# Designing a minibinder against NirD

The target was NirD, the small subunit of nitrite reductase, from Actinomycetota.

Target sequence: MTGRGAAEEWQPICRMAELGVGRGVTALVHGQAVAIFRTPDDVVYALGNHDPFAGHVGGGIAKGIVGRRGTVPYVALPAHRHSFDLRTGRCLDDLQVTVPTYEVRVVEGVVLVGKRFRPGSGAVPDPAPDAPAPGRPARTAPH

Starting binder sequence: GKVVRLRFNDGTEFYVPEDQVPEDVLRELDAGVDESNVSLLDFLYSLMGEEARKAVVAGVRKRRSKDPNVIEYDIKLRPRR

In silico complex, binder last:
């Protein structure tokens, strides 16, 4: 079934030039808090901001520290020592835990966030659908 | 604000906002290898956990970054025996 409703529309977030490498930001996308990260290869990733290991209290995933090992980009949350693969949302330390991921595009230097992918669906967003637009750091909201 | 890039010899990297790096850790990174790098080791432990406790810092090298908002350090760890 298809149909792009309002919750699947591309929402502009900020300019890529305003995103610092490694500094997570939080944005509200279709009523959901979304953590957005820029990696050194100028790829932008978006995960649901809810930290499943912090319960209802505590920081979001956007407060995590961006890391990379080989080709695997991740965000680490040192307080409980869990890391999440930025591409898939899978917890690298607990295979039963996955957080939502979101489509991301960078078009004319603007970061757009779109469709949400449910945890465990097996589907993942393309890292840079279309051309890797002239991606630049996006607007920051430091935590 | 600036970001500190920490690159380790096993291919692991971290990108830590500068305001989340204690100033004494930054000084130890700039000063290079020293057995008195206690603050640096504690900081690495907070990032890497127990595995950092089983290692020693064998080298630290500051690198020039093309991005003026990034401060880069290569850190060589070796296992303690």
């Amino acid at each position: 079934m298809t149909g792009r409703g309002a919750a699947e529309e591309w929402q502009p977030i900020c300019r890529m030039a305003e995103l610092g490498v490694g500094r997570g930001v939080t944005a509200l996308v279709h009523g959901q808090a979304v953590a957005i990260f820029r990696t050194p290869d100028d790829v932008v990733y978006a995960l649901g901001n809810h930290d499943p290991f912090a319960g209802h209290v505590g920081g979001g995933i956007a407060k995590g520290i961006v890391g990379r090992r080989g080709t695997v980009p991740y965000v680490a949350l040192p307080a409980h020592r869990h890391s999440f693969d930025l591409r898939t949302g899978r917890c690298l330390d607990d295979l039963q835990v996955t957080v939502p991921t979101y489509e991301v595009r960078v078009v004319e230097g603007v970061v757009l966030v779109g469709k949400r992918f449910r945890p465990g669906s097996g589907a993942v967003p393309d890292p840079a659908p279309d051309a890797p637009a002239p991606g630049r750091p996006a607007r920051t909201a430091p935590h | 604000g600036k970001v500190v890039r920490l690159r380790f010899n096993d291919g692991t990297e971290f990108y830590v906002p500068e305001d989340q790096v204690p100033e004494d850790v930054l000084r130890e990174l700039d000063a290079g290898v020293d057995e008195s790098n206690v603050s640096l080791l504690d900081f690495l432990y907070s990032l890497m956990g127990e595995e950092a406790r089983k290692a020693v810092v064998a080298g630290v090298r500051k690198r020039r970054s093309k991005d003026p908002n990034v401060i880069e350090y290569d850190i060589k760890l070796r296992p303690r025996r």

All structures and outcomes described here came from computational prediction, and none was measured in an experiment.

## The second strand and its surroundings

The G1S+E13Q variant was predicted to be a far worse binder than the template, the best design so far, which here was the starting sequence. Binder G1 had only grazed target R23. Binder E13, on the second strand, had formed both a backbone-to-backbone hydrogen bond and a salt bridge with target R68. The variant could not be placed reliably on the target. Glutamine lacks the charge for that salt bridge, but this pair alone could not separate the two mutations.

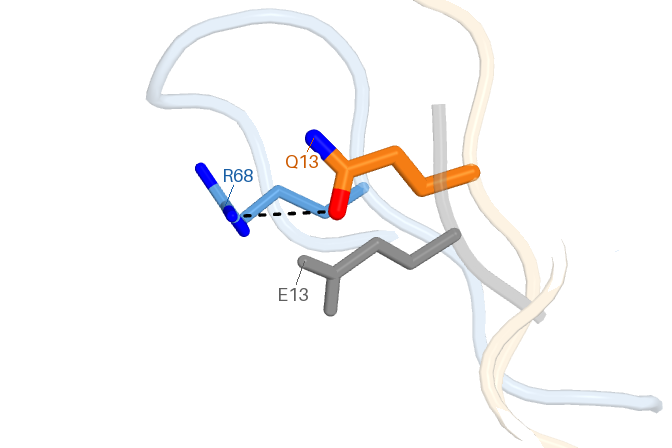
Binder mutation E13Q beside target R68, with the old side chain in gray, the new one in orange and target residues in blue. Throughout, dashed lines are the polar contacts of just the one model drawn; the discussion ignores those that don't recur across predictions.

Following D10V+F14H, the binder was expected to hold the target about as tightly as the template did. Binder position 10, in a loop, made no lasting contact with either side chain. On the second strand, F14 had rested against target I65 and Y74. Histidine kept that packing, reached target G67 and hydrogen-bonded to Y74, while binder T12 and E13 gained packing against target R69 and R68, respectively. A flat ring of similar size thus seemed acceptable, but the added contacts brought no net benefit and the template was retained.

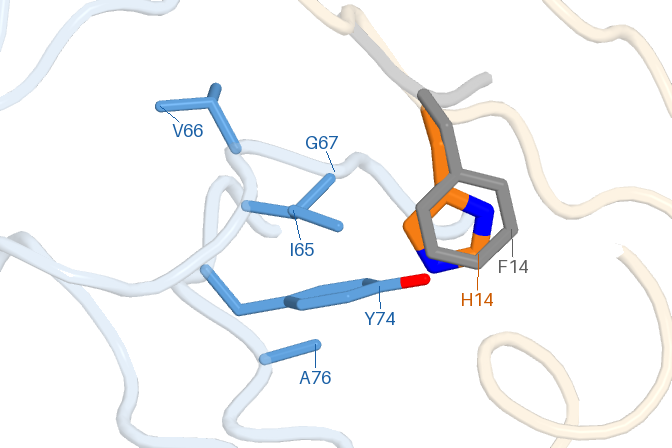
Binder mutation F14H among target I65, V66, G67, Y74 and A76.

Judged against the template, E13D+E18Y greatly diminished predicted binding. Binder E18 lay in a loop without steady target contact, whereas E13 had engaged target R68. No credible complex emerged. Aspartate keeps the negative charge but is one methylene shorter and less suited to strands, so reach or backbone geometry may have suffered. An effect of E18Y could not be excluded.

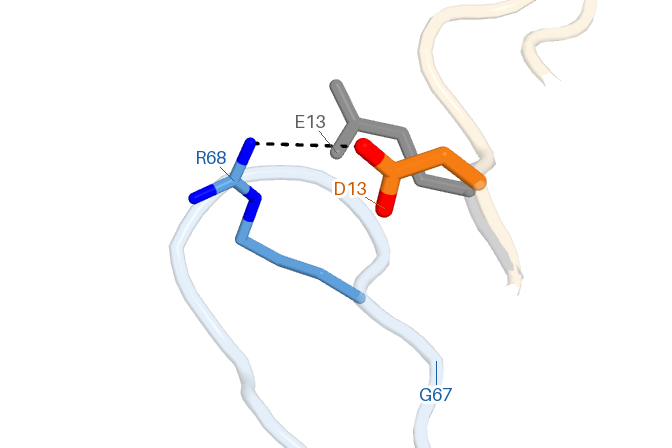
Binder mutation E13D near target G67 and R68.

Modelled binding after Y15M+E50W was far worse than that of the template. Binder Y15, on the second strand, had lain against target P40, V66 and G67 and paired its backbone with V66. Binder E50, in the third helix, had scarcely reached target R81. The variant found no dependable binding position. Flexible methionine may have been a poor substitute for a broad ring, although E50W also removed a negative charge near an arginine.

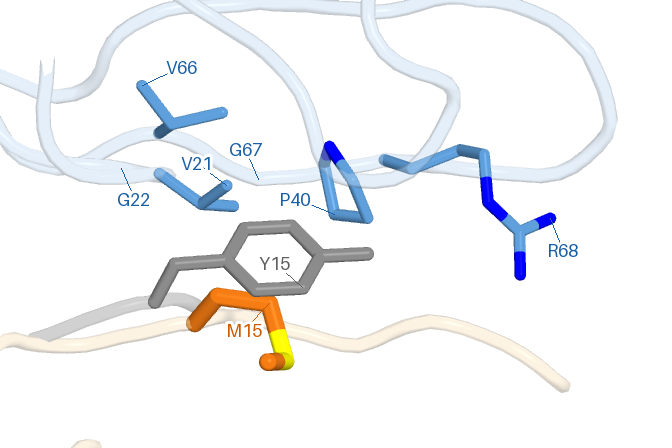
Binder mutation Y15M with target V21, G22, P40, V66, G67 and R68.

Under P17E+E50W, the predicted interface became weaker. Binder P17, on the second strand, had packed against target R23. Glutamate preserved that contact and added a salt bridge, while W50 remained as marginal to target R81 as E50 had been. These contacts did not explain the decline, which might have reflected the loss of proline's rigidity or of the charge at position 50.

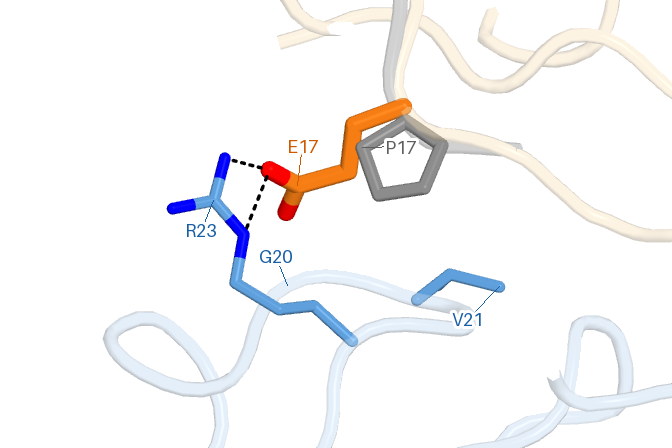
Binder mutation P17E near target G20, V21 and R23, with the old binder superimposed on the new pose.

Versus the template, the single mutant E13Q was predicted to be a much weaker binder. The template had held target R68 through both the backbone and the side chain of E13, but the mutant had no reliable placement. This mutation was therefore enough to account for the result of G1S+E13Q. Because glutamine is nearly the same size as glutamate, the likeliest cause was the missing charge, particularly with the binder's own positive R5 lying close to target R68.

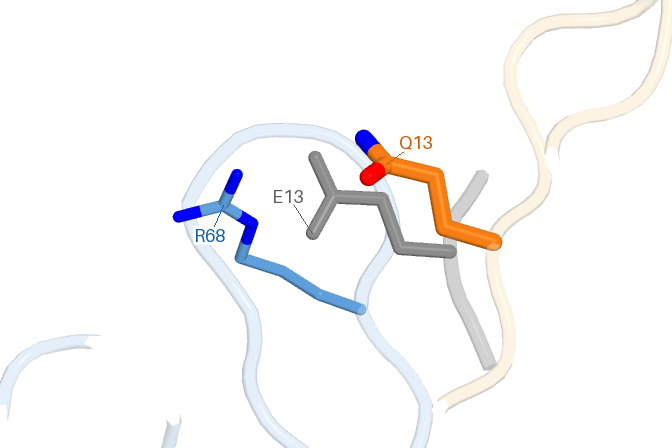
The single binder mutation E13Q beside target R68.

The Y15W+E50D variant was a better predicted binder of the target and became the template. Binder W15 kept the packing on target P40 and the backbone bond to V66, though not tyrosine's packing on V66 and G67. Binder D50, like E50, only brushed target R81. The contacts offered no clear explanation. The larger indole ring may have suited the surface around target P40, but neither mutation could be credited separately.

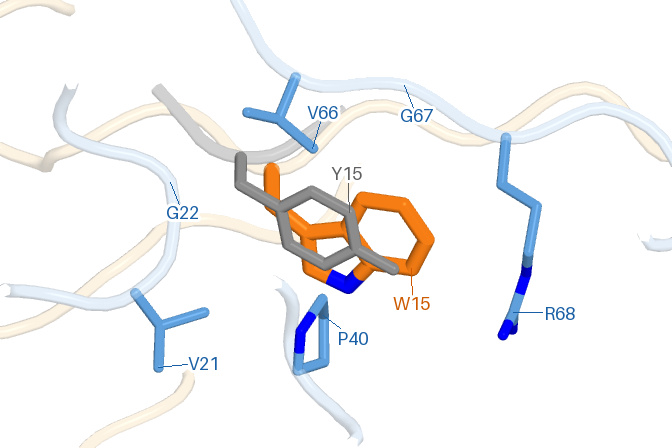
Binder mutation Y15W with target V21, G22, P40, V66, G67 and R68.

## The second helix and the following loop

Following M48G, the binder was expected to grip the target more tightly, and this variant became the template. Binder M48, in the loop after the second helix, had made no persistent contact, whereas the glycine backbone hydrogen-bonded to target R69. Other contacts appeared too: binder Q20 bonded to the backbone of target K63, the backbone of binder Y45 bonded to target R81, and binder L47 packed against target A76. Glycine's small size and conformational freedom probably let this region settle closer to the target.

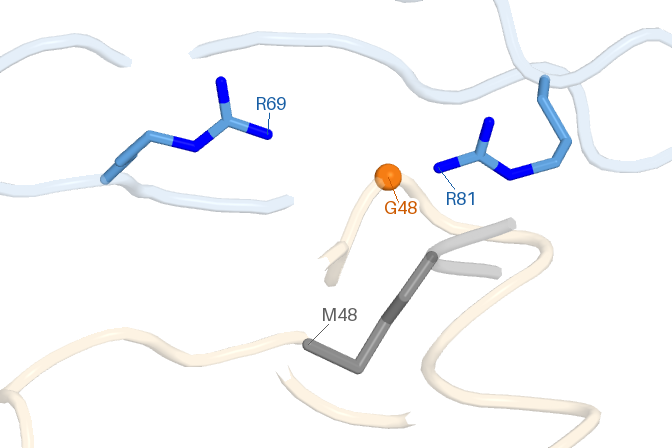
Binder mutation M48G with target R69 and R81.

Judged against this template, F43N sharply reduced predicted binding. Binder F43, in the second helix, had packed against target I65, but the small, polar asparagine made no stable contact. Binder V16 also lost I65, the hydrogen bonds from binder Q20 and Y45 disappeared, and binder R53 came near the like-charged target R81. The phenyl ring appeared to support a hydrophobic cluster on which neighboring contacts depended.

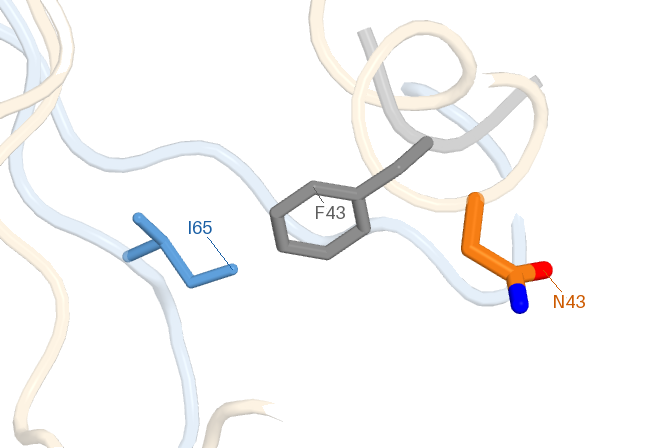
Binder mutation F43N beside target I65.

## Where strand and helix meet the target

Computed binding after F14W+W15Y was far poorer than that of the template. Binder W14 still packed on target I65 and Y74 and gained a hydrogen bond to Y74, but lost G67. Binder Y15 kept target P40 and the backbone pairing, exchanging contact with V21 for V66. Meanwhile, binder L47 left target A76 and P78, and binder Q20 lost its bond to target K63. A bulkier ring at position 14 may have displaced the helix, though the reversal at position 15 could also have contributed.

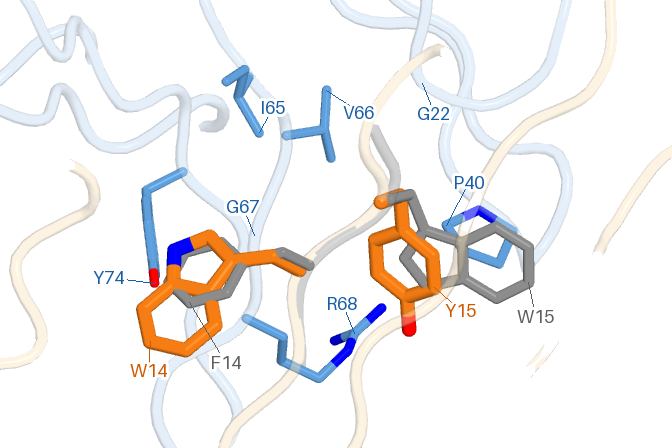
Binder mutations F14W and W15Y with target G22, P40, I65, V66, G67, R68 and Y74.

Under F43I+S46Q, both in the second helix, the modelled interface weakened. Binder I43 did not maintain phenylalanine's contact with target I65, and Q46 only skimmed target P78, against which serine had packed. The contacts of binder Q20 with target K63 and of binder L47 with target A76 also vanished. Since both asparagine and isoleucine had lost I65, position 43 seemed to need reach as well as hydrophobicity, although S46Q may have shared the blame.

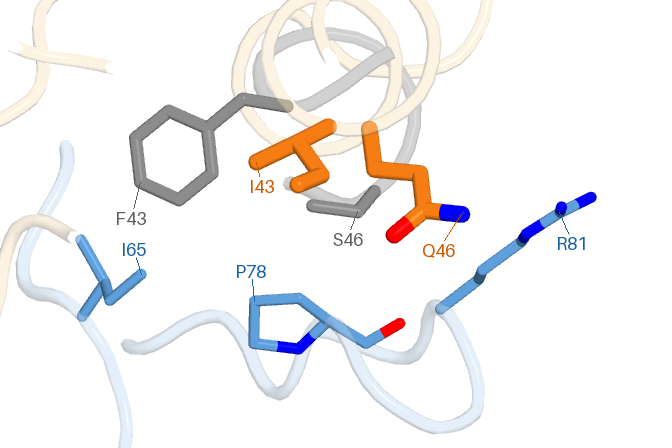
Binder mutations F43I and S46Q near target I65, P78 and R81.

Versus the template, F14D+Q20E gave a much weaker predicted binder. Binder D14 gave up the ring's packing on target I65, G67 and Y74 for salt bridges to R69 and R139 and a hydrogen bond to Y74. In its loop, binder E20 lay against target I65 instead of bonding to K63. The whole binder shifted, breaking the backbone bonds from E13 and W15 to target R68 and V66, and separating binder V16 from target I65. The new salt bridges apparently could not repay the loss of packing and strand pairing.

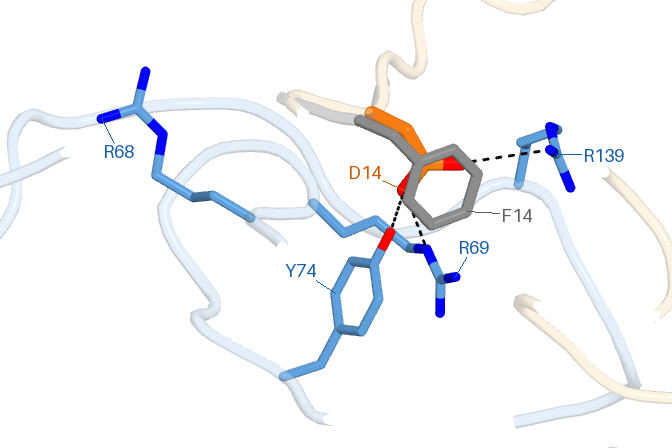
Binder mutation F14D with target R68, R69, Y74 and R139, with the old binder superimposed on the new pose.

The V3I+W15Y variant was predicted to bind about as well as the template, which stayed in place. On the first strand, binder I3 packed against target V21, which valine had barely reached. Binder Y15 lost V21 but retained target P40 and the backbone bond to V66. Either both mutations were nearly neutral or isoleucine compensated for the smaller ring. This made F14W the likelier cause of the earlier decline with F14W+W15Y.

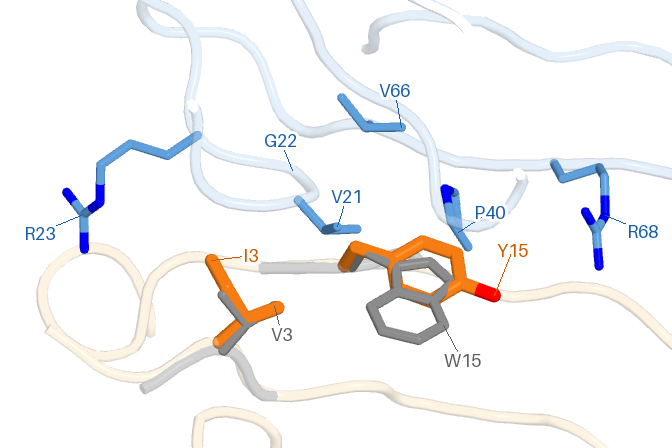
Binder mutations V3I and W15Y with target V21, G22, R23, P40, V66 and R68.

Following F14K, the binder was expected to hold the target far less tightly. The packing of binder F14 on target I65, G67 and Y74 gave way to a model with no trustworthy binding arrangement. Lysine probably fitted poorly because it lacks a flat ring and brought positive charge near target R69.

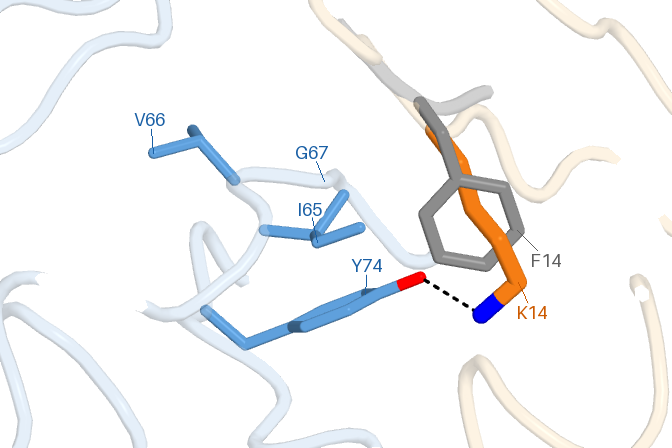
Binder mutation F14K among target I65, V66, G67 and Y74.

Judged against the template, L47I diminished predicted binding. Binder L47, in the second helix, had touched target I65, A76 and P78. Isoleucine lost A76, and the bond from binder Q20 to target K63 also disappeared. The two side chains are isomers, so shape was the probable cause: isoleucine branches nearer the backbone and is less comfortable in a helix.

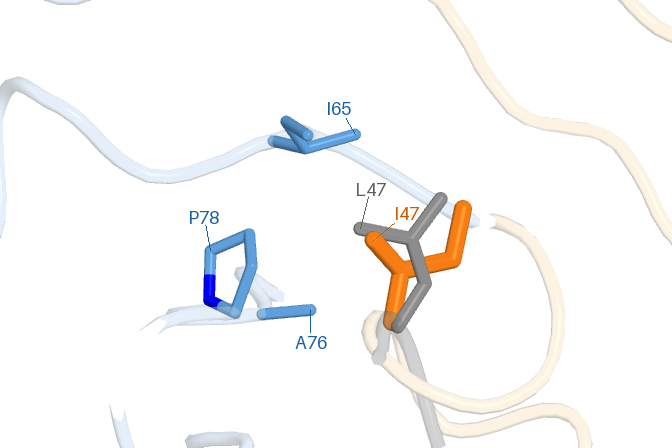
Binder mutation L47I against target I65, A76 and P78.

## The flanks of the paired strand

Predicted binding after V3T+T12Y was better than that of the template, and both mutations were kept. On the first strand, the hydroxyl of binder T3 allowed a hydrogen bond to the backbone of target V21, which V3 had only grazed. On the second strand, binder T12 had been at the limit of contact with target R68, R69 and Y74, whereas tyrosine packed against R69 and Y74 and hydrogen-bonded to R69. The backbone of binder L47 also gained a bond to target Y74. Either mutation could have driven the gain, which came despite losing the bond from binder Q20 to target K63.

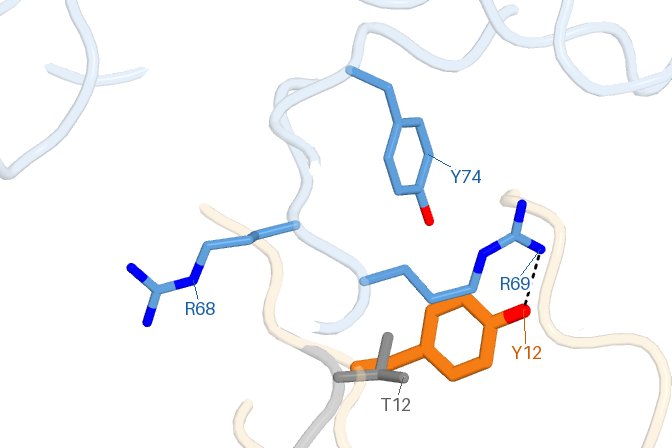
Binder mutation T12Y with target R68, R69 and Y74.

## What NirD asks of a binder

The best design carried V3T, T12Y, Y15W, M48G and E50D, and was predicted to bind far better than the starting sequence, with a confidently modelled interface.

Final binder sequence: GKTVRLRFNDGYEFWVPEDQVPEDVLRELDAGVDESNVSLLDFLYSLGGDEARKAVVAGVRKRRSKDPNVIEYDIKLRPRR

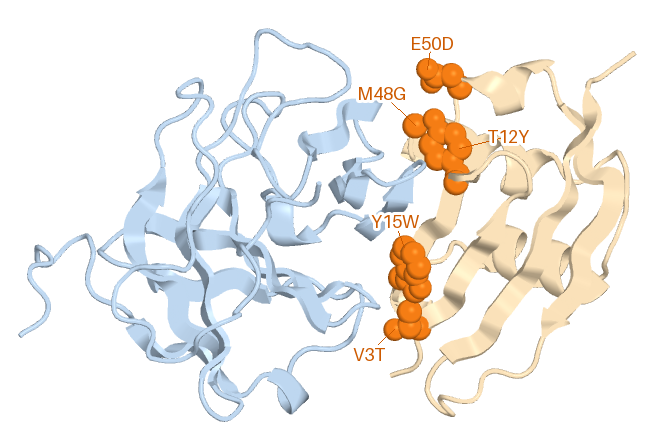
The whole final complex, with the target in pale blue, the binder in pale orange and side chains that differ from the start as orange spheres.

The predictions favored a binder strand paired with target V66 and R68. Along it, they favored glutamate at position 13 for target R68, a modest ring such as phenylalanine or histidine at 14, and tryptophan or tyrosine at 15 over target P40. In the second helix, they favored F43 and L47 against target I65, with L47 also reaching target A76 and P78, followed by glycine at 48. Around this core, the best model placed binder T3 at the backbone of target V21, Y12 against target R69 and Y74, and D19 and D50 in salt bridges with target R23 and R81, though these contributions were not isolated.

The predictions argued against neutralizing position 13, placing a charge at 14, shrinking 43 or introducing isoleucine at 47. Less certainly, they disfavored aspartate at 13 and tryptophan at 14. Although this target surface was rich in arginine, variants that added salt bridges at the expense of ring side chains were predicted to bind less well.